The target is a bacterial cyclase.

Target sequence: MAFVLVRHKVRDYAKWKRAYDAHAPMRRKAALRQKALLRSVRNPKDVLILFQAASLSKAKAFTSSANLRKVMKEAGVVGKPEITHLK

Starting minibinder sequence: SAAAELARRRARQARLAAQITRAMMARVFRLPGAKYYVEEVPEDEEEEEEDELEREMDDFLRRLLNYINRLAQ

Folding the sequences together gives this model.
């Protein structure tokens, strides 16, 4: 079992969440299953996402892809996302 | 009651998620003191499948916490 932990801030949570949900098929192709989505108490635009990764290699290819970077920017992710892969 | 049992299970899962989140912010992301609340977890409409989903989540969080604790060593 591998894990992918993602943290980033978003400009508008509701807009980001719609784009995030619409992107679910791409996460499935990367063998990522969302286990939890969390928001900061002090800043609800600060989002933490926990994934179970069935394939660490597919997960790394997905999280480093130019397409994901473009999708994150279009969804309103601010700054550089923090992404950690754990084995 | 079944409703009370479900509520206690979900409260426990939320507490575990908060505990894991705190450890991650301190050890993985280096942002100690940050607090997060669970906005979304997987759901199922069937009670038996919901029990299995809860066991899967507990196993996931336990394994993640064990991993994070090893990073501190």
């Amino acid at each position: 079992m591998a894990f992918v932990l993602v943290r980033h801030k978003v400009r508008d949570y509701a807009k980001w969440k719609r784009a995030y949900d619409a992107h679910a098929p791409m996460r499935r192709k990367a063998a990522l299953r969302q286990k939890a989505l969390l928001r900061s108490v002090r800043n609800p635009k600060d989002v933490l996402i926990l994934f179970q990764a069935a394939s660490l290699s597919k997960a790394k290819a997905f999280t480093s892809s130019a397409n994901l970077r473009k999708v994150m920017k279009e969804a309103g992710v601010v700054g550089k996302p923090e992404i950690t892969h754990l084995k | 009651s079944a409703a009370a049992e479900l509520a206690r299970r979900r409260a426990r899962q939320a507490r575990l998620a908060a505990q894991i989140t705190r450890a991650m912010m301190a050890r993985v992301f280096r942002l100690p003191g940050a607090k997060y609340y669970v906005e979304e977890v997987p759901e199922d409409e069937e009670e038996e499948e919901e029990d299995e989903l809860e066991r899967e989540m507990d196993d996931f969080l336990r394994r993640l916490l064990n991993y994070i604790n090893r990073l501190a060593q």

All structures and outcomes below are model-based predictions, and none has been tested by experiment.

The first variant makes two swaps in the starting binder, which serves as the initial baseline: M24D in helix 1 and L64A in helix 2. M24 rests against target L5, L48 and L50, and L64 against target F3 and L5. In this variant, predicted recognition of the target is far poorer than in the baseline. No reliable bound arrangement emerges. Placing a carboxylate against leucines and shortening a nonpolar side chain could both be costly, but their effects cannot be separated.

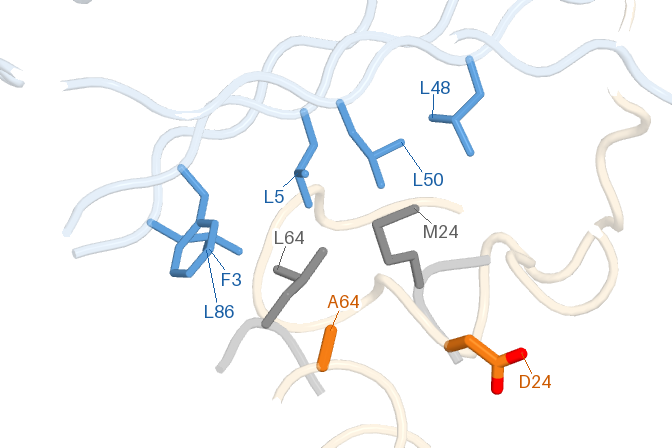
M24D and L64A laid onto the baseline pose, with old side chains in gray, new ones in orange and target F3, L5, L48, L50 and L86 in blue. Only one of the repeated predictions is pictured each time, with dashes for its possible hydrogen bonds; the description keeps to bonds found in a majority of the models.

Y36N alters the binder's strand, where Y36 hydrogen-bonds to target R7 and D46 and lies against L38, R39, S40 and L48. As far as binding the target goes, the swap is predicted to be highly detrimental. The binder can no longer be placed with confidence. Asparagine can form hydrogen bonds, but is probably too short to reach the same partners or cover the surface under the ring.

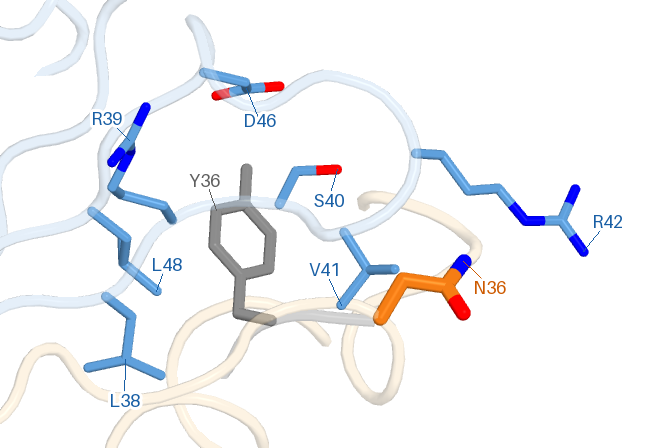
Y36N among target L38, R39, S40, D46 and L48.

Y36V replaces the same tyrosine, with its mixed polar and nonpolar contacts, by a β-branched residue. For Y36V, computed binding to the target is much lower. The pose is again uncertain. Valine is hydrophobic and suits strands, so the two swaps together suggest that this site needs the reach of the ring, perhaps along with its hydroxyl.

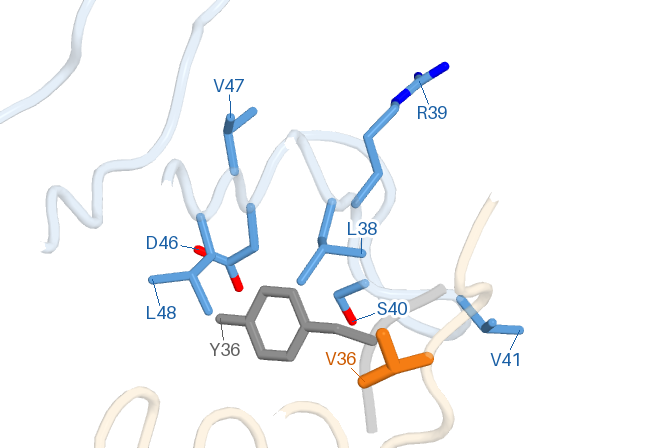
Y36V among target L38, R39, S40, D46 and L48.

Y37L changes the adjacent strand residue, which pairs its backbone with target R39 and touches R39, S40 and V41. Relative to the baseline, Y37L makes the modelled interaction weaker. No dependable contacts can be assigned. Leucine retains the same backbone groups, so the loss probably reflects the flat aromatic side chain fitting the target strand better.

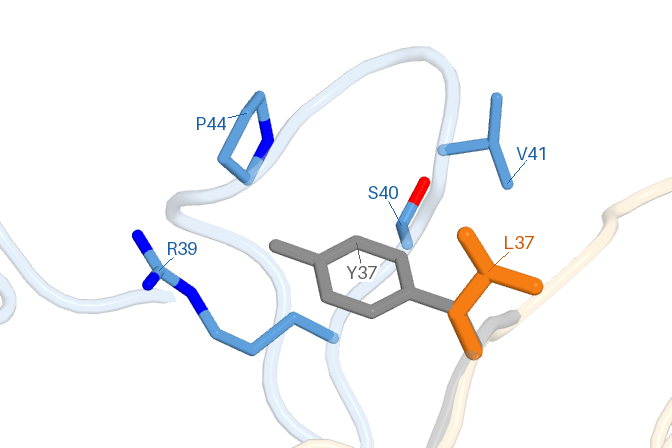
Y37L beside target R39, S40, V41 and P44.

The next variant combines M25S and E39L. In helix 1, M25 leans on target R7. In the strand, E39 pairs its backbone with target L37 and forms a salt bridge with target R39. Carrying both swaps, the binder is predicted to be severely impaired in binding relative to the baseline. Its position on the target is unresolved. Loss of the charge pair, of the methionine's packing or of both may be responsible.

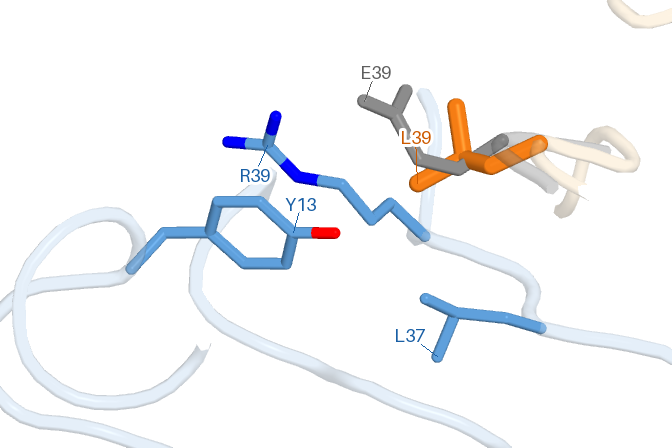
E39L beside target Y13, L37 and R39.

L64F puts an aromatic ring at the helix 2 position that contacts target F3 and L5. In the L64F variant, predicted recognition is poorer than in the baseline. The model yields no trustworthy complex. Although the patch is hydrophobic, the larger, more rigid phenylalanine may not fit the space that leucine occupies.

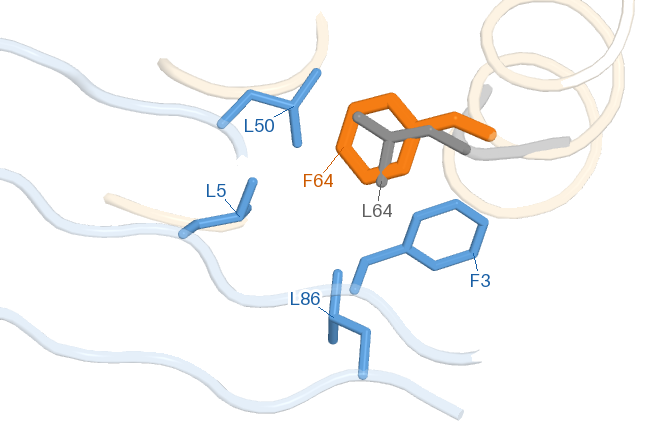
L64F near target F3, L5, L50 and L86.

L64F is then paired with A17P, at a helix 1 alanine that only grazes target L38. As far as binding goes, the pair is expected to be strongly detrimental compared with the baseline. No clear pose is found. The drop exceeds that for L64F alone, suggesting an added cost from proline, which lacks an amide hydrogen and tends to disrupt helices.

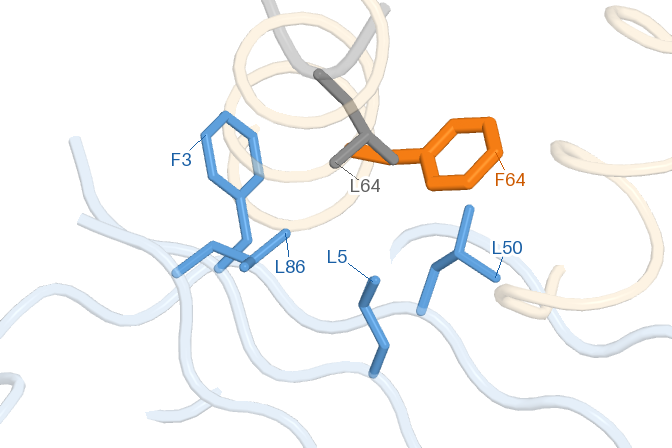
L64F from the double variant, laid onto the baseline pose near target F3, L5, L50 and L86.

R27T and L31M are introduced together. R27, in helix 1, has no consistent target contact, while L31, in the following loop, touches target R7. For this pair, predicted binding to the target is much higher, and the variant becomes the baseline. T27 now sits against target L48, M31 makes no lasting contact, and the pose shifts. Binder L16 gains target M1, F3 and L86, whereas binder M24 leaves target L48 and L50 and binder V28 leaves target T84. Removing a long, positive side chain near target R7 may let helix 1 settle differently, although neither swap is tested alone.

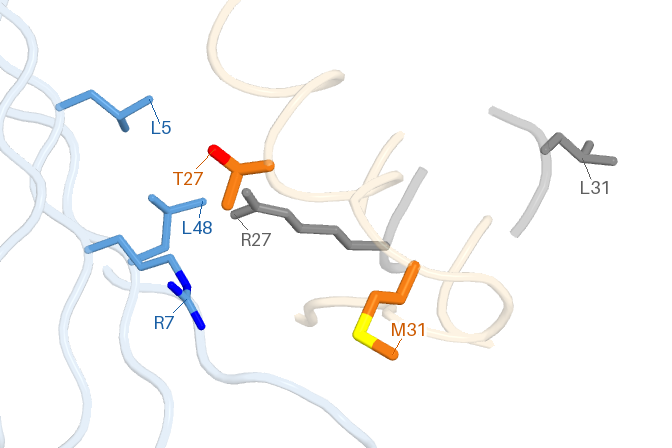
R27T and L31M near target L5, R7 and L48, with the old binder laid onto the new pose.

L16I and E40D are made on this new baseline. L16 contacts target M1, F3, L86 and K87. The strand residue E40 forms a salt bridge with target K17, hydrogen-bonds to Q34 and pairs its backbone with L37, while lying near the like charge of target D21. Relative to the baseline, the swaps make the predicted interaction weaker. I16 keeps only F3 and K87, and D40 keeps only L37. Aspartate appears too short for the polar partners and isoleucine less suited to the patch, so either could contribute.

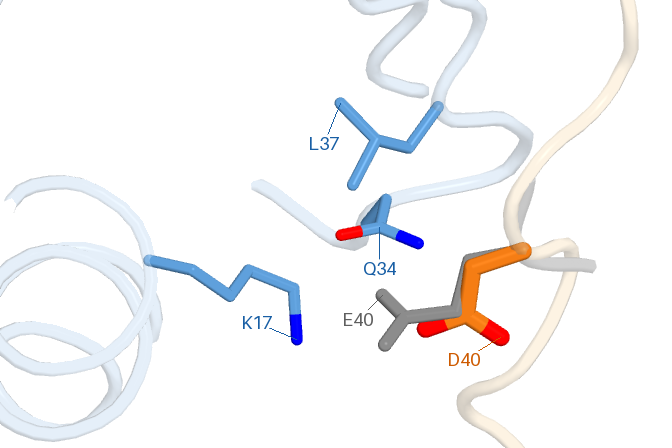
E40D beside target K17, Q34 and L37.

P42E changes the loop proline just after the binder's strand, which rests on target K35. Carrying P42E, the binder is greatly impaired in computed binding relative to the baseline. The complex is too uncertain to show whether the glutamate reaches the lysine. In this sequence context, the loop may need proline's rigidity or may tolerate another negative charge poorly.

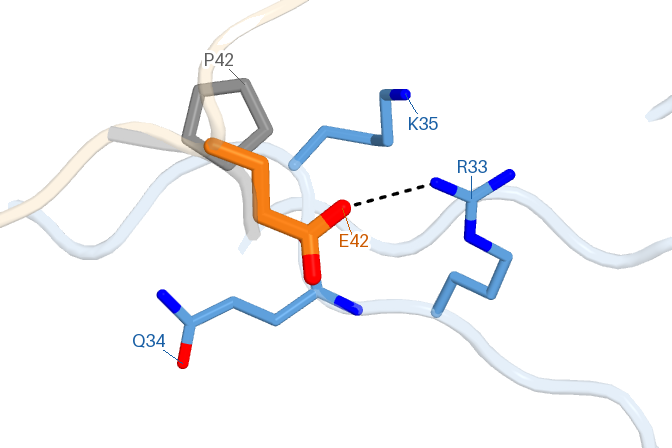
P42E beside target R33, Q34 and K35.

E50M lies farther along the binder's acidic loop, at a residue with no persistent target contact. For E50M, predicted binding is essentially steady, and the baseline is retained. Methionine does not engage the target either, which probably explains why the change in chemistry matters little.

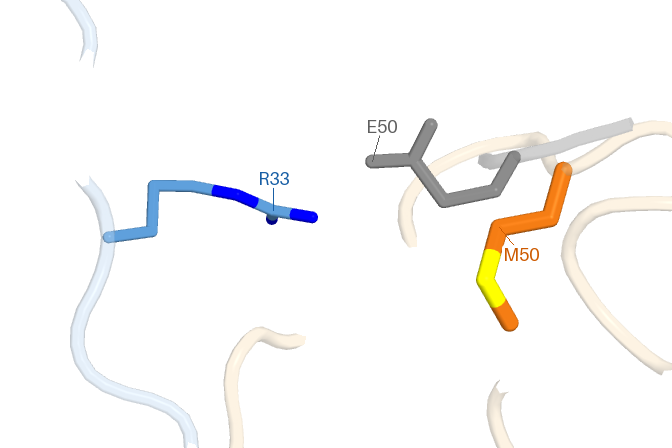
E50M with target R33.

M57Y alters a helix 2 residue that lies against target M1 and F3 in the current pose. Relative to the baseline, M57Y makes the modelled interaction weaker. Tyrosine keeps both partners, but binder L16 loses target M1, and binder E54 loses its salt bridge with target R33. The bulkier ring may disturb neighboring contacts that flexible methionine accommodates.

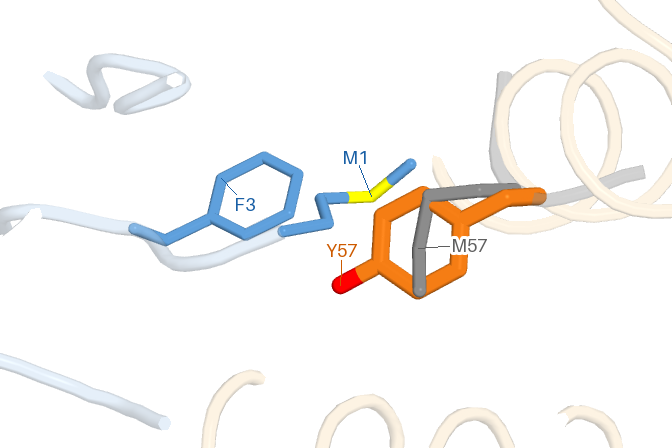
M57Y against target M1 and F3.

E54A truncates the helix 2 glutamate that bridges to target R33, hydrogen-bonds to target Q52 and touches target M1. As far as predicted binding goes, E54A is roughly neutral, and it is not carried forward. Alanine retains only a glancing contact with M1. The lost polar interactions may bring little net benefit, as is common when water competes for the same groups.

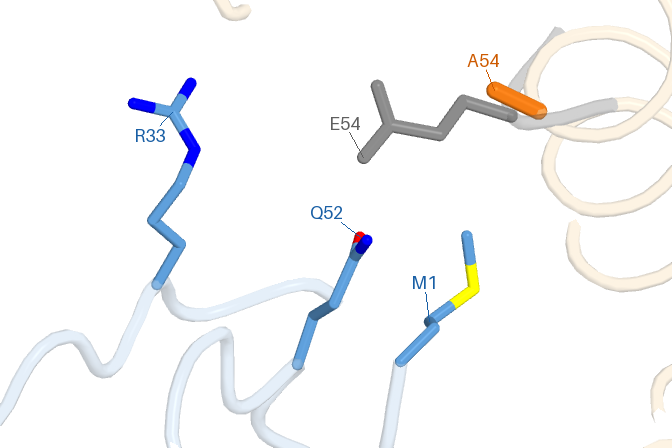
E54A near target M1, R33 and Q52.

L16W and K35W introduce two tryptophans. L16 occupies the patch formed by target M1, F3, L86 and K87, while binder K35, just before the strand, touches target V41 and shares a backbone hydrogen bond with it. For this pair, computed binding is far lower than for the baseline. No well-defined pose remains. An indole may be too bulky at one or both sites, but the variant does not reveal which.

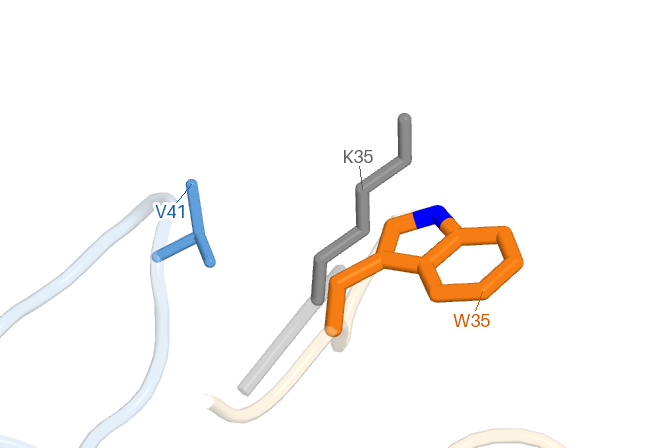
Binder swap K35W beside target V41.

V28I lengthens by one carbon a helix 1 side chain that has no stable target contact in the current pose. Relative to the baseline, V28I makes the predicted interaction stronger, and it joins R27T and L31M in the baseline. I28 reaches target L48, while binder I20 gains target L50 and binder T27 gains target R7. The extra carbon seems to fill a small gap and seat the helix more closely on the target's sheet.

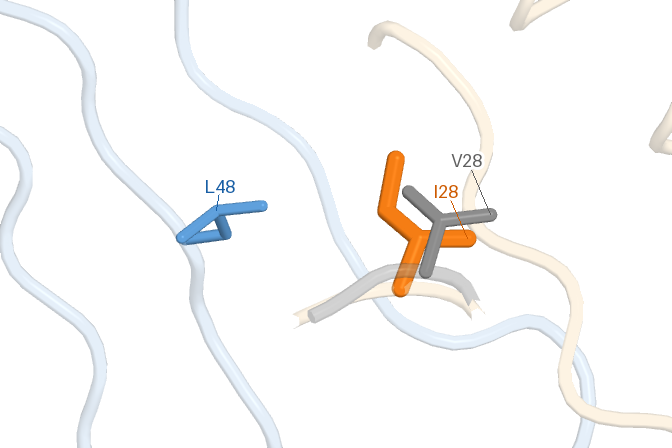
V28I beside target L48.

E40Q is next combined with P42E. E40 engages target K17, Q34 and L37 close to D21, and P42 lies against target K35. In this variant, predicted recognition is about equal to that of the baseline, which stays in place. Q40 keeps the L37 contacts and hydrogen-bonds to K17, giving up the salt bridge and the Q34 bond but also the repulsion from D21. E42 forms a backbone hydrogen bond and a salt bridge with target K35. Proline is therefore not indispensable here. Neutralizing position 40 may offset the added charge, although the baseline has also acquired V28I since P42E was tried alone.

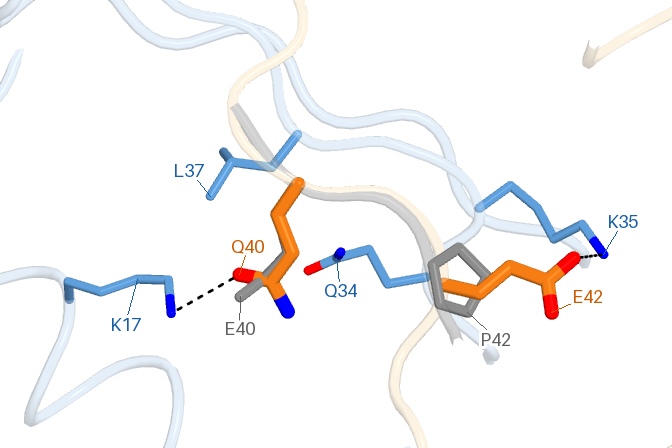
E40Q and P42E with target K17, Q34, K35 and L37.

L16R and I68V change one residue in each helix. L16 lies among target M1, F3, L86 and K87, whereas I68 only brushes target L38. As far as binding goes, the pair is predicted to be detrimental. R16 trades the leucine's packing for a hydrogen bond to the M1 backbone, and V68 remains marginal. Binder Q19 also loses its hydrogen bond to the target K87 backbone, and binder I20 and E54 lose target L50 and M1, respectively. The contacts point to a charge in a largely nonpolar patch as the likelier cause, though L16R is not isolated.

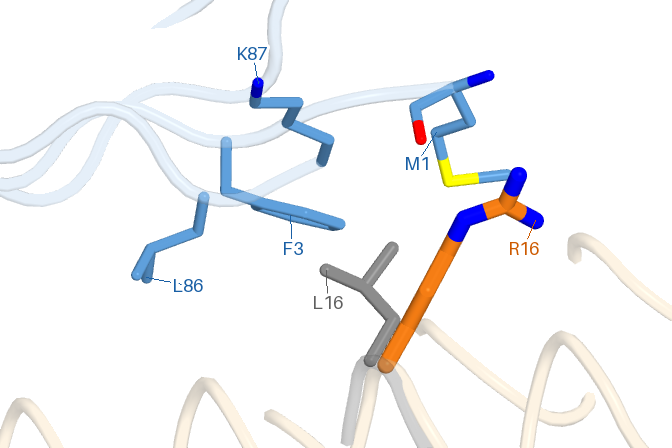
L16R among target M1, F3, L86 and K87.

I28W replaces the isoleucine that meets target L48. For I28W, predicted binding is much lower than for the baseline. Tryptophan finds no consistent partner, and the contacts of binder I20 with target L50 and binder T27 with target R7 disappear. The site appears selective for size, with valine falling short and tryptophan too large to fit.

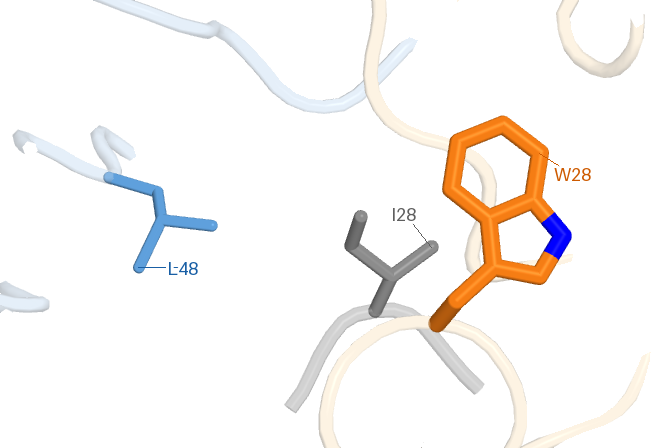
I28W beside target L48.

The best design overall carries R27T, V28I and L31M. It has a confidently modelled interface and is predicted to bind far better than the starting binder.

Final sequence: SAAAELARRRARQARLAAQITRAMMATIFRMPGAKYYVEEVPEDEEEEEEDELEREMDDFLRRLLNYINRLAQ

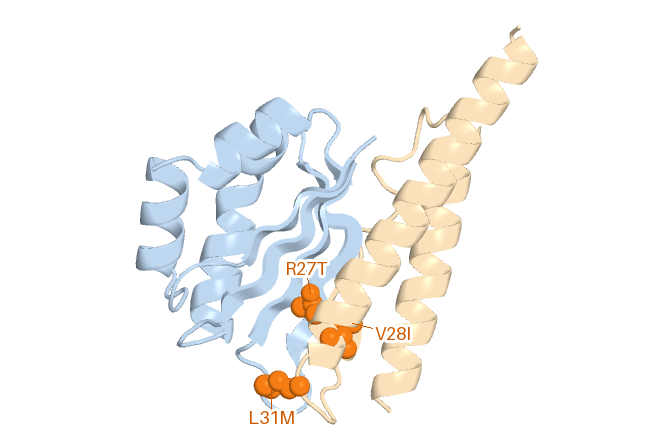
The final complex, with the target in pale blue, the binder in pale orange and the side chains of binder T27, I28 and M31 as orange spheres.

The predictions favor a binder that pairs a strand with target L37 to V41 and lays a helix across the nonpolar surface of target F3, L5, L48, L50 and L86. On the binder's strand, they favor tyrosines at 36 and 37. Paired swaps suggest, less firmly, a glutamate at 39 facing target R39 and a polar side chain at 40 long enough to reach target K17. On helix 1, they favor medium-sized nonpolar residues at 16, 20, 24 and 28, with isoleucine the best tried at 28, and threonine at 27 in combination with methionine at 31. In helix 2, methionine is preferred to tyrosine at 57, while binder positions 50 and 54 each tolerate losing their charge. The predictions argue against shrinking binder Y36, placing bulky aromatics at 28, 57 or, in the starting pose, 64, and introducing glutamate at 42 without accompanying changes. Combined swaps also caution against charges at binder positions 16 and 24 and proline within helix 1.